# Fitting an antibody to an Enterococcus winged helix-turn-helix domain

A surface that interleaves apolar and charged side chains poses a dilemma: burying its hydrocarbon is favorable, but stripping water from the neighboring charges is costly. The helices and loops of this site, on a winged helix-turn-helix domain-containing protein from Enterococcus, presented that problem to an antibody Fv. All structures and binding outcomes described here were computed, not measured.

Target sequence: MEFKILRLLMASPGRVFTKKQIYEAVWEDTYIVDDNNIMVYINRLREKLGTRKEESYIQTIRGLGYKIVP

Starting antibody: VH: QVQLQQSGAEVKKPGSSVKVSCKASGGSFSKQGISWVRQAPGQGLEWMGGIFPILDMLNYAQKFQGRVTITADESTSTAYMELSSLRSEDTAVYYCAQGPRLGVTLYYWGKGTLVTVSS VL: SYVLTQPPSASGTPGQRVAISCSGSNSNTGLGDVHWYQQLPGAAPKLLIYSNNKRPSGVPDRFSGSNSGTSASLAISRLQSEDEADYYCAAFDISLVQIVFGGGTKVTVL

The two are predicted to dock like this:
């Protein structure tokens, strides 16, 4: 799952993807309920990618979703 | 800034293998994306495979699966592509190209290595 | 075969505008960015447009790009004789986990 989320974010760096958009693209299914799985995978990705200039490569856009920055 | 120096032209017989090198200079090699792209005479660009560092992954185009091997040596800043079981239709210019860690753009390109497969 | 579809050729006279289409699918041009490469005769490809509409340093502003989902476009305004080249669109396909190209468009300056 981490890998599938990462390849989506990497395909369009700087684009904000909502939890719904991530879920439907990665699980290829209808987003039903926030089960916290996306947030768990985002945190694991953050740990693996490390930081640049004291910021994560994956940014949370509060109230909207996630993006990867170069 | 980054320069990609590829190995010289090669002439090969059908059934043999070729290994093309690509040495990076003028920048960081570690954690950079490397792709191999070929172009047969008069044809378009064809992605063969590459290293996607942020995915911690090496992938190959389905057409070349089982015949292509891509490796890298960080100590020498050199990537390699080996294509086995060569056929005449493998005659092409083979490019290496490098992109950023977090993207899929191919910003730096080698000059190409002509591989001719003839009997 | 090429995953992305481009017209095989396009032409114009100096000063005209030429546009090149690039058709893809949701897994490539829809969810991802489109990039364009210029290949002058006898040369290696060169990055021309990245992330749909951005120009690297040194690329003139008469080159522009757009992406409206499964269809993208490169436009060359104020066409010049040095623009005679092959142009390739590219994208990352999230299902194949590959960089995919179009078949290329040969631009001729008449």
């Amino acid at each position: 799952m981490e890998f599938k989320i990462l390849r989506l974010l990497m395909a369009s760096p700087g684009r904000v993807f909502t939890k719904k958009q991530i879920y439907e693209a990665v699980w290829e299914d209808t987003y039903i309920v926030d089960d916290n799985n996306i947030m768990v995978y985002i945190n694991r990705l953050r740990e693996k990618l490390g930081t640049r200039k004291e910021e994560s490569y994956i940014q949370t856009i509060r109230g909207l979703g996630y993006k990867i920055v170069p | 800034q980054v320069q990609l120096q590829q190995s010289g032209a090669e002439v090969k017989k059908p059934g043999s293998s070729v290994k093309v090198s690509c040495k990076a200079s003028g920048g960081s090699f570690s954690k950079q994306g490397i792709s191999w792209v070929r172009q047969a005479p008069g044809q378009g660009l064809e992605w063969m495979g590459g290293i996607f560092p942020i995915l911690d992954m090496l992938n190959y185009a389905q057409k070349f699966q089982g015949r292509v091997t891509i490796t890298a040596d960080e100590s020498t800043s050199t990537a390699y592509m080996e294509l086995s079981s060569l056929r005449s239709e493998d005659t092409a210019v083979y490019y290496c190209a490098q992109g950023p860690r977090l993207g899929v753009t191919l910003y730096y390109w080698g000059k190409g290595t002509l591989v001719t497969v003839s009997s | 075969s090429y995953v992305l579809t481009q017209p095989p050729s396009a032409s114009g006279t100096p000063g005209q505008r030429v546009a090149i289409s690039c058709s893809g699918s949701n897994s490539n041009t829809g969810l991802g960015d489109v990039h364009w490469y210029q290949q002058l005769p006898g040369a290696a490809p060169k990055l021309l447009i990245y992330s749909n509409n951005k120009r690297p340093s040194g690329v003139p502003d008469r080159f522009s790009g757009s992406n409206s989902g499964t269809s993208a476009s490169l436009a060359i305004s104020r066409l010049q004789s040095e623009d005679e080249a092959d142009y390739y669109c590219a994208a990352f396909d999230i299902s194949l986990v590959q960089i995919v190209f179009g078949g290329g468009t040969k631009v001729t300056v008449l």

The prefixes H: and L: mark the antibody's heavy and light chains, and unprefixed residues belong to the target. Numbering is sequential along each chain. Each variant was built on, and compared with, the best design so far, called the template.

## 1. L:Asp33→Thr

In a word, the prediction for L:Asp33→Thr was worse. The swap replaced a carboxylate in CDR-L1 with a neutral, branched side chain. Neither the starting design nor the variant could be placed reliably on the target, so no contact explained the loss.

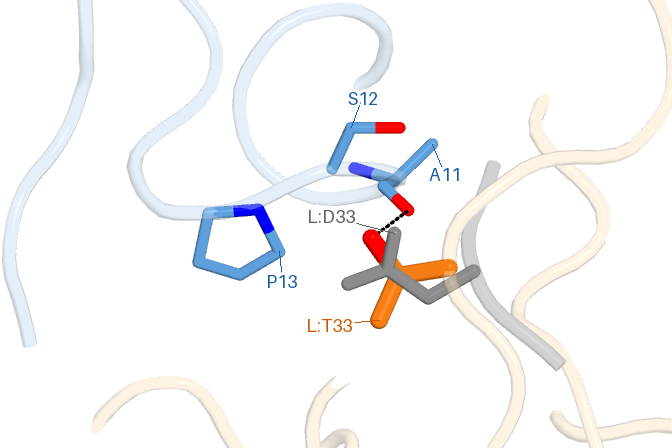
L:Asp33→Thr near Ala11, Ser12 and Pro13, with the old side chain gray, the new one orange and target residues blue. Each close-up shows one of several predicted models, with close polar atoms joined by dashes; only those that persist from model to model count as bonds in the text.

## 2. H:Leu102→Phe/L:Phe92→Trp

Judged against the template, H:Leu102→Phe/L:Phe92→Trp left predicted binding about the same. The variant did adopt a defined pose. In CDR-H3, H:Phe102 lay against Tyr57, Ile68 and Pro70, while L:Trp92 in CDR-L3 touched Ala11 and hydrogen-bonded to the Arg7 backbone. Neither swap was kept.

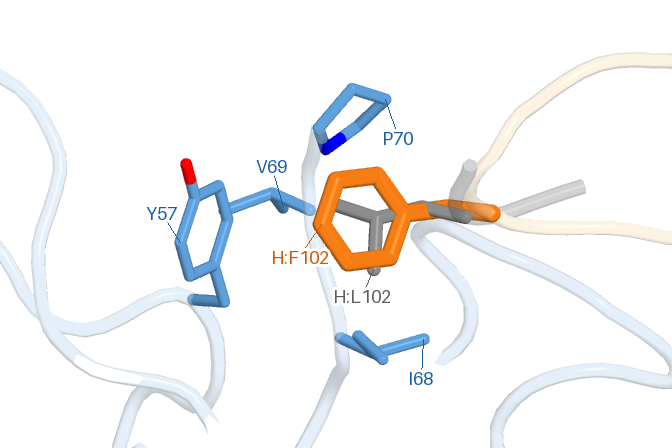
H:Leu102→Phe beside Tyr57, Ile68, Val69 and Pro70.

## 3. H:Leu55→Gly/L:Gly30→Trp

Variant H:Leu55→Gly/L:Gly30→Trp was modelled as a poorer binder. It removed an apolar side chain from CDR-H2 and added a bulky one to CDR-L1. With no trustworthy pose before or after, the cause remained unknown.

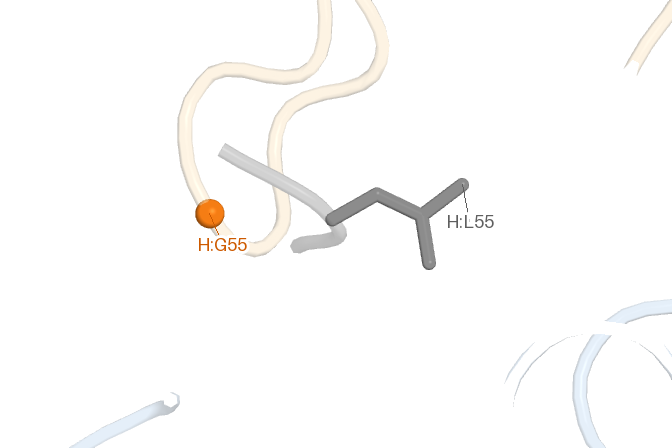
H:Leu55→Gly, with the old binder laid onto the new pose and no target residue near enough to draw.

## 4. L:Phe92→Ile

The computed verdict on L:Phe92→Ile was unfavorable. The position stayed hydrophobic but exchanged a flat ring for a branched chain. Shape may therefore have mattered, although both poses were too uncertain to show how.

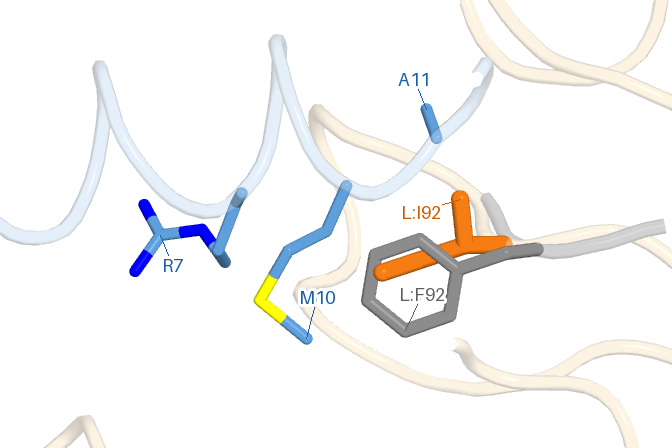
L:Phe92→Ile near Arg7, Met10 and Ala11.

## 5. H:Gly103→Ser/H:Val104→Ile

Relative to the template, still the starting design, H:Gly103→Ser/H:Val104→Ile improved predicted binding. A defined pose emerged, with H:Ile104 resting on Met10 and H:Ser103 just grazing it. The larger isoleucine may have covered the methionine better, or serine may have restrained CDR-H3, but their effects were not separated. Both entered the template.

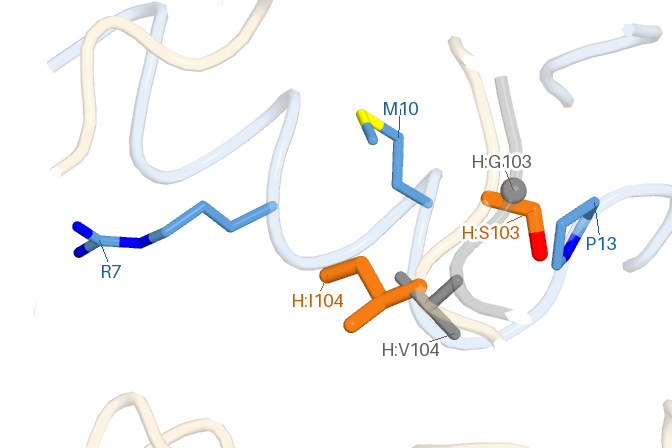
H:Gly103→Ser/H:Val104→Ile with Arg7, Met10 and Pro13.

## 6. L:Val97→Asp

Variant L:Val97→Asp behaved as an improved binder in the model and became the template. Valine in CDR-L3 had merely leaned on Arg7, whereas aspartate formed a salt bridge with it and also touched Lys4. Charge complementarity with this basic stretch of helix was the likely benefit.

The pose also shifted. H:Lys31 gained a hydrogen bond to Tyr57, H:Phe52 met Met10, and H:Leu55 moved from Leu6 to Phe3, while H:Ile54 left Met10 and Leu49.

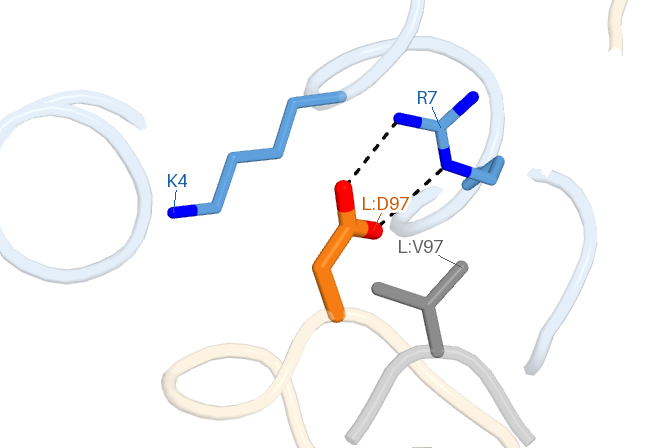
L:Val97→Asp beside Lys4 and Arg7.

## 7. H:Arg101→Gly/L:Phe92→Arg

Put briefly, the prediction for H:Arg101→Gly/L:Phe92→Arg was far worse. H:Arg101 had sat near the like charge of Arg52, and L:Phe92 had covered Arg7, Leu8 and Ala11. The variant lost any reliable pose. Whatever repulsion was relieved may have been outweighed by a looser CDR-H3 or by a new positive charge facing Arg7.

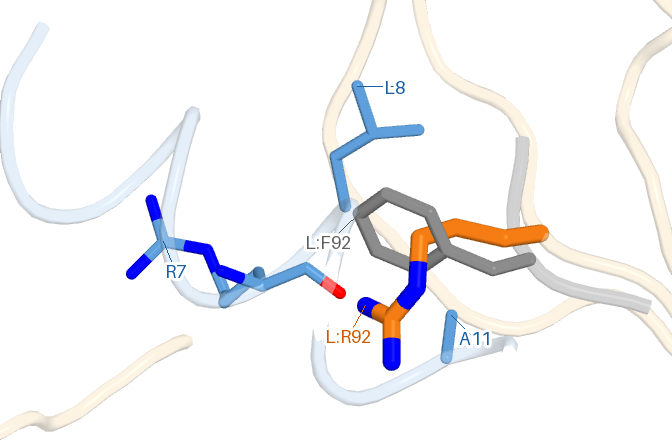
L:Phe92→Arg near Arg7, Leu8 and Ala11, with the variant laid onto the earlier design's pose.

## 8. L:Asp97→Trp

Judged against the template, L:Asp97→Trp diminished predicted binding. Tryptophan lay against Lys4 and Arg7 but could not form the salt bridge. The pose shifted, undoing the heavy-chain gains of variant 6, while H:Ile54 returned to Leu49 and H:Leu55 touched Leu6 and made a backbone hydrogen bond to Arg7. Charge appeared more useful here than bulk.

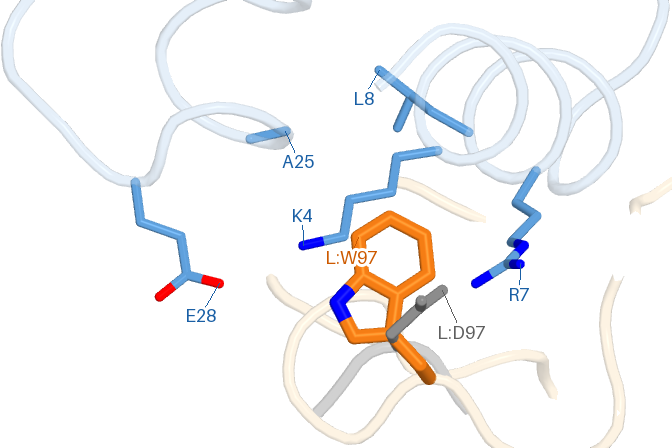
L:Asp97→Trp among Lys4, Arg7, Leu8, Ala25 and Glu28.

## 9. L:Gly32→Phe

Variant L:Gly32→Phe was modelled as a stronger binder and became the template. Glycine had only brushed Ser12 and Arg15. The ring reached Leu8, Ala11 and Phe17, probably burying an apolar patch that glycine could not cover.

Next door, L:Asp33 traded a salt bridge with Arg15 for a hydrogen bond to Ser12, and L:Leu31 left Leu8. H:Leu55 and H:Leu102 both gained Leu49, while H:Ile104 lost a backbone hydrogen bond with Met10.

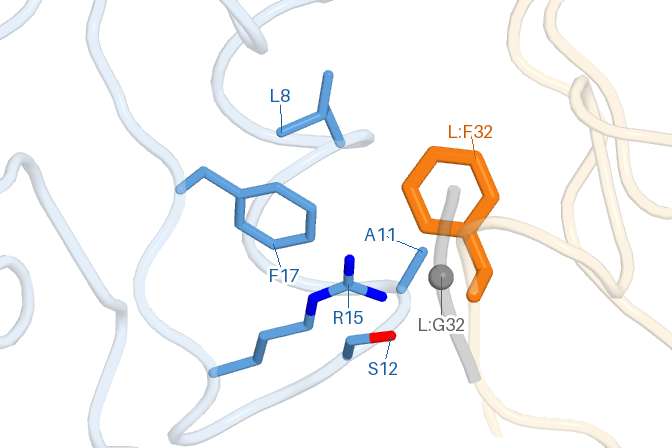
L:Gly32→Phe with Leu8, Ala11, Ser12, Arg15 and Phe17.

## 10. H:Leu102→Pro

In a word, the computed outcome of H:Leu102→Pro was worse. Leucine had nestled against Met10, Leu49 and Tyr57, whereas proline met Ile68, Val69 and Pro70 at the target's C-terminus. H:Arg101 no longer approached Arg52, but leaving the hydrophobic cluster, or constraining the loop, apparently cost more than that relief returned.

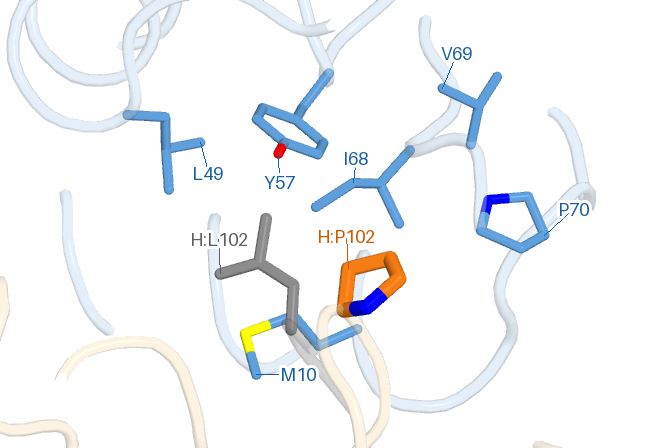
H:Leu102→Pro with Met10, Leu49, Tyr57 and Ile68 to Pro70.

## 11. L:Phe32→Leu/L:Phe92→Leu

Compared with the template, L:Phe32→Leu/L:Phe92→Leu weakened predicted binding. L:Leu32 kept Leu8 and Phe17 but lost Ala11, while L:Leu92 retained Arg7 and Ala11. L:Leu31 released Arg15 and Phe17, and H:Met57 left Arg7. New hydrogen bonds from L:Asn28 to the Glu24 backbone and from L:Ser95 to Glu28 did not compensate. One or both rings probably fitted better than leucine.

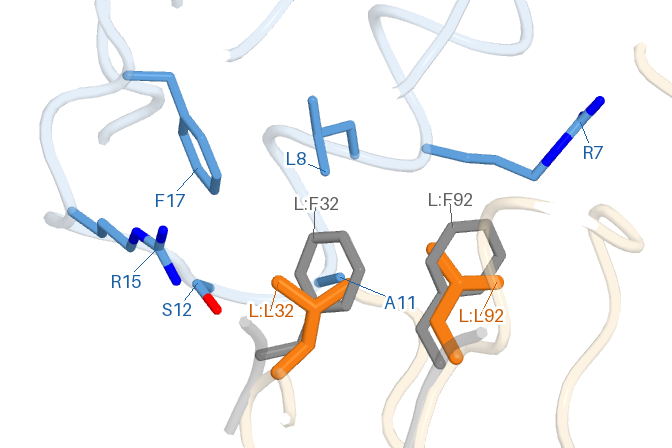
L:Phe32→Leu/L:Phe92→Leu near Arg7, Leu8, Ala11 and Phe17.

## 12. H:Leu55→Trp

Variant H:Leu55→Trp was predicted to bind about as well as the template and was not kept. Leucine had touched Phe3, Lys48 and Leu49, and the indole covered Phe3, Leu6 and Leu49. Meanwhile H:Met57 lost Leu6, and H:Leu102 exchanged Leu49 for Pro70. The extra bulk seemed only to redistribute apolar contact.

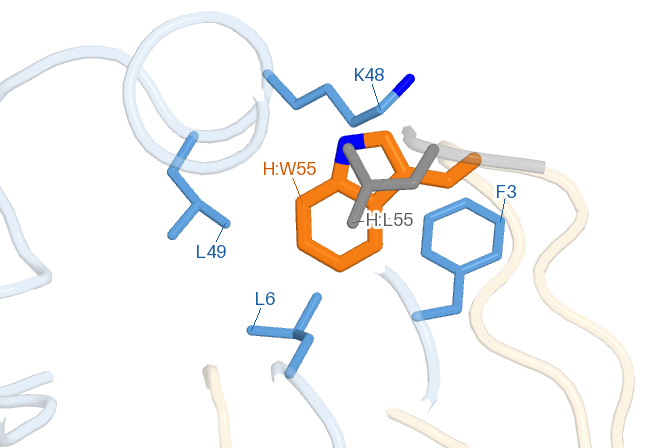
H:Leu55→Trp beside Phe3, Leu6, Lys48 and Leu49.

## 13. L:Phe92→Glu

The computed verdict on L:Phe92→Glu was far worse. The ring had rested on Arg7 and Ala11. Glutamate kept Ala11 and formed a salt bridge with Arg7, but L:Leu31 and L:Phe32 both lost Phe17, and L:Asp97 lost Lys4. Because Arg7 already had an acidic partner, a second carboxylate probably could not repay its desolvation in these apolar surroundings.

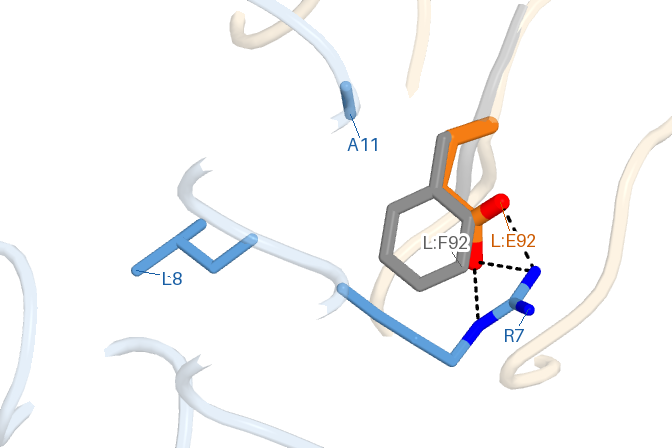
L:Phe92→Glu with Arg7, Leu8 and Ala11.

## 14. H:Met57→Asn/H:Ile104→Phe

Judged against the template, H:Met57→Asn/H:Ile104→Phe sharply reduced predicted binding. Methionine in CDR-H2 had spanned Phe3, Leu6 and Arg7, whereas the shorter, polar asparagine reached only Phe3. H:Phe104 kept Met10 and Ala11 and added Arg7. Elsewhere, H:Ile54 gained Leu49, H:Arg101 hydrogen-bonded to Tyr57, and H:Leu102 moved from Leu49 to Pro70. Either reduced coverage of the helix or crowding by the new ring could have been responsible.

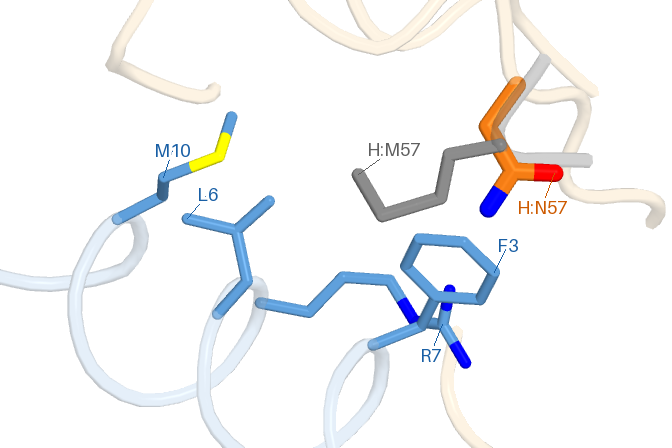
H:Met57→Asn beside Phe3, Leu6, Arg7 and Met10.

## 15. H:Phe52→Leu/L:Leu31→Ile

Variant H:Phe52→Leu/L:Leu31→Ile was modelled as roughly equivalent to the template, which stayed unchanged. H:Leu52 still touched Met10, and L:Ile31 kept its backbone hydrogen bond to Arg15 but lost Phe17. L:Asp33 gave up a hydrogen bond to Ser12, while H:Lys31 settled against Tyr57 and H:Ile104 regained its backbone bond with Met10. These changes apparently balanced.

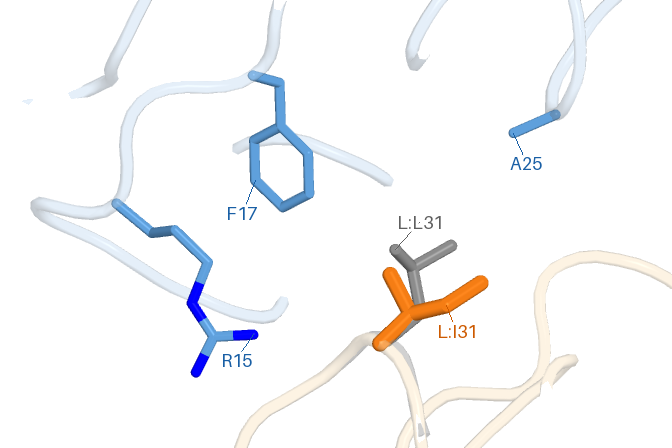
L:Leu31→Ile near Arg15, Phe17 and Ala25.

## 16. L:Phe92→Tyr

In a word, the predicted effect of L:Phe92→Tyr was neutral, and phenylalanine stayed. Tyrosine rested on the same Arg7 and Ala11, suggesting that the ring did the work and the hydroxyl was merely tolerated.

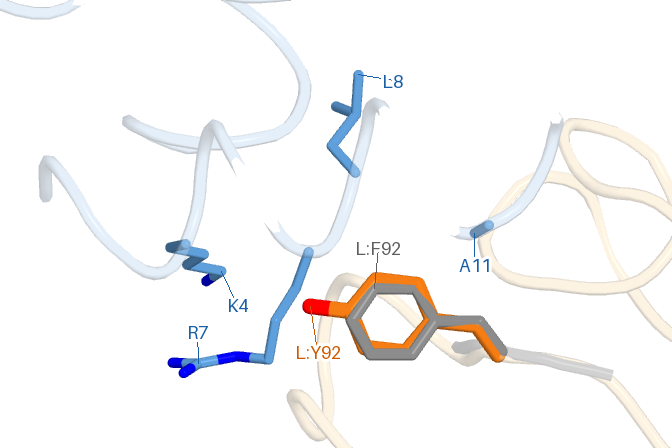
L:Phe92→Tyr with Lys4, Arg7, Leu8 and Ala11.

## 17. L:Asp33→Thr

Against the current template, L:Asp33→Thr greatly diminished predicted binding. Aspartate had lain against Ser12, hydrogen-bonding to it through both side chain and backbone, and had made a backbone-to-backbone bond with Ala11. Threonine kept only a hydrogen bond to Ser12, perhaps because its branching disturbed the close approach of the main chains.

H:Leu102 moved from Leu49 to Pro70, and added contacts of H:Lys31 with Tyr57 and H:Ile104 with the Met10 backbone did not offset the loss.

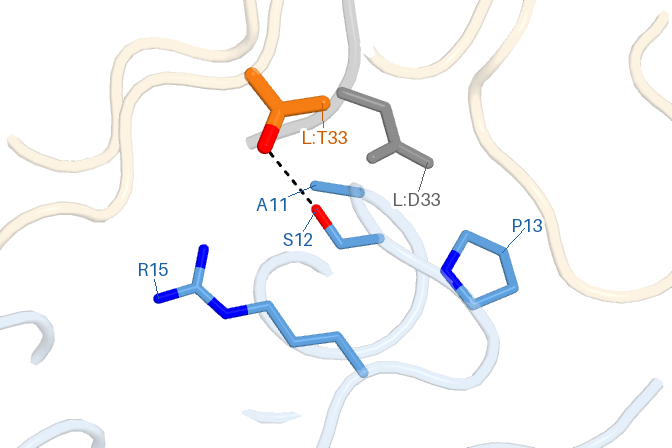
L:Asp33→Thr beside Ala11, Ser12, Pro13 and Arg15.

## The resulting design

The best design was variant 9, which carried H:Gly103→Ser/H:Val104→Ile/L:Gly32→Phe/L:Val97→Asp. Its predicted binding was far better than that of the start, although confidence in the modelled interface was only moderate.

Final antibody: VH: QVQLQQSGAEVKKPGSSVKVSCKASGGSFSKQGISWVRQAPGQGLEWMGGIFPILDMLNYAQKFQGRVTITADESTSTAYMELSSLRSEDTAVYYCAQGPRLSITLYYWGKGTLVTVSS VL: SYVLTQPPSASGTPGQRVAISCSGSNSNTGLFDVHWYQQLPGAAPKLLIYSNNKRPSGVPDRFSGSNSGTSASLAISRLQSEDEADYYCAAFDISLDQIVFGGGTKVTVL

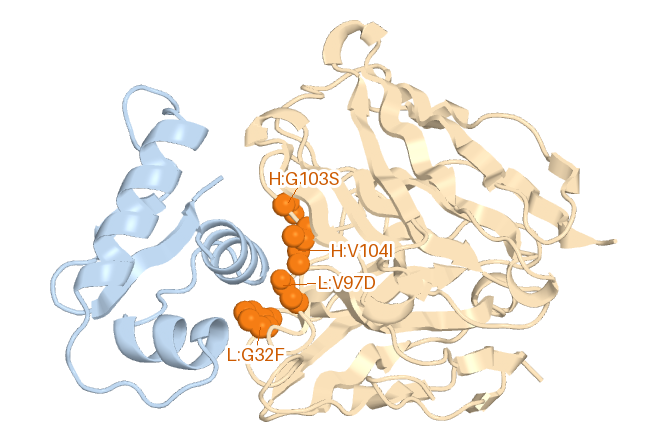
The whole final complex, with the target pale blue, the binder pale orange and side chains that differ from the start as orange spheres.

## What the target asked of a binder

The predictions favored apolar cover along the helix from Phe3 to Ala11, flanked by well-placed polar groups. The clearest preferences lay in the light chain: an acid at L:97 facing Lys4 and Arg7, phenylalanine at L:32 over Leu8, Ala11 and Phe17, an aromatic ring at L:92 against Arg7 and Ala11, and aspartate at L:33 beside Ser12.

In the heavy chain, they favored leucine over proline at H:102, facing Met10, Leu49 and Tyr57, and accepted leucine or tryptophan at H:55. Support for H:Met57 and for H:Ser103 with H:Ile104 came only from paired swaps.

The changes to avoid were charged or aliphatic side chains at L:92, threonine at L:33, proline at H:102 and loss of the acid at L:97. Above all, the predictions rewarded charge only in the right place: a salt bridge to Arg7 accompanied a gain from L:97, but a large loss when it cost the ring at L:92.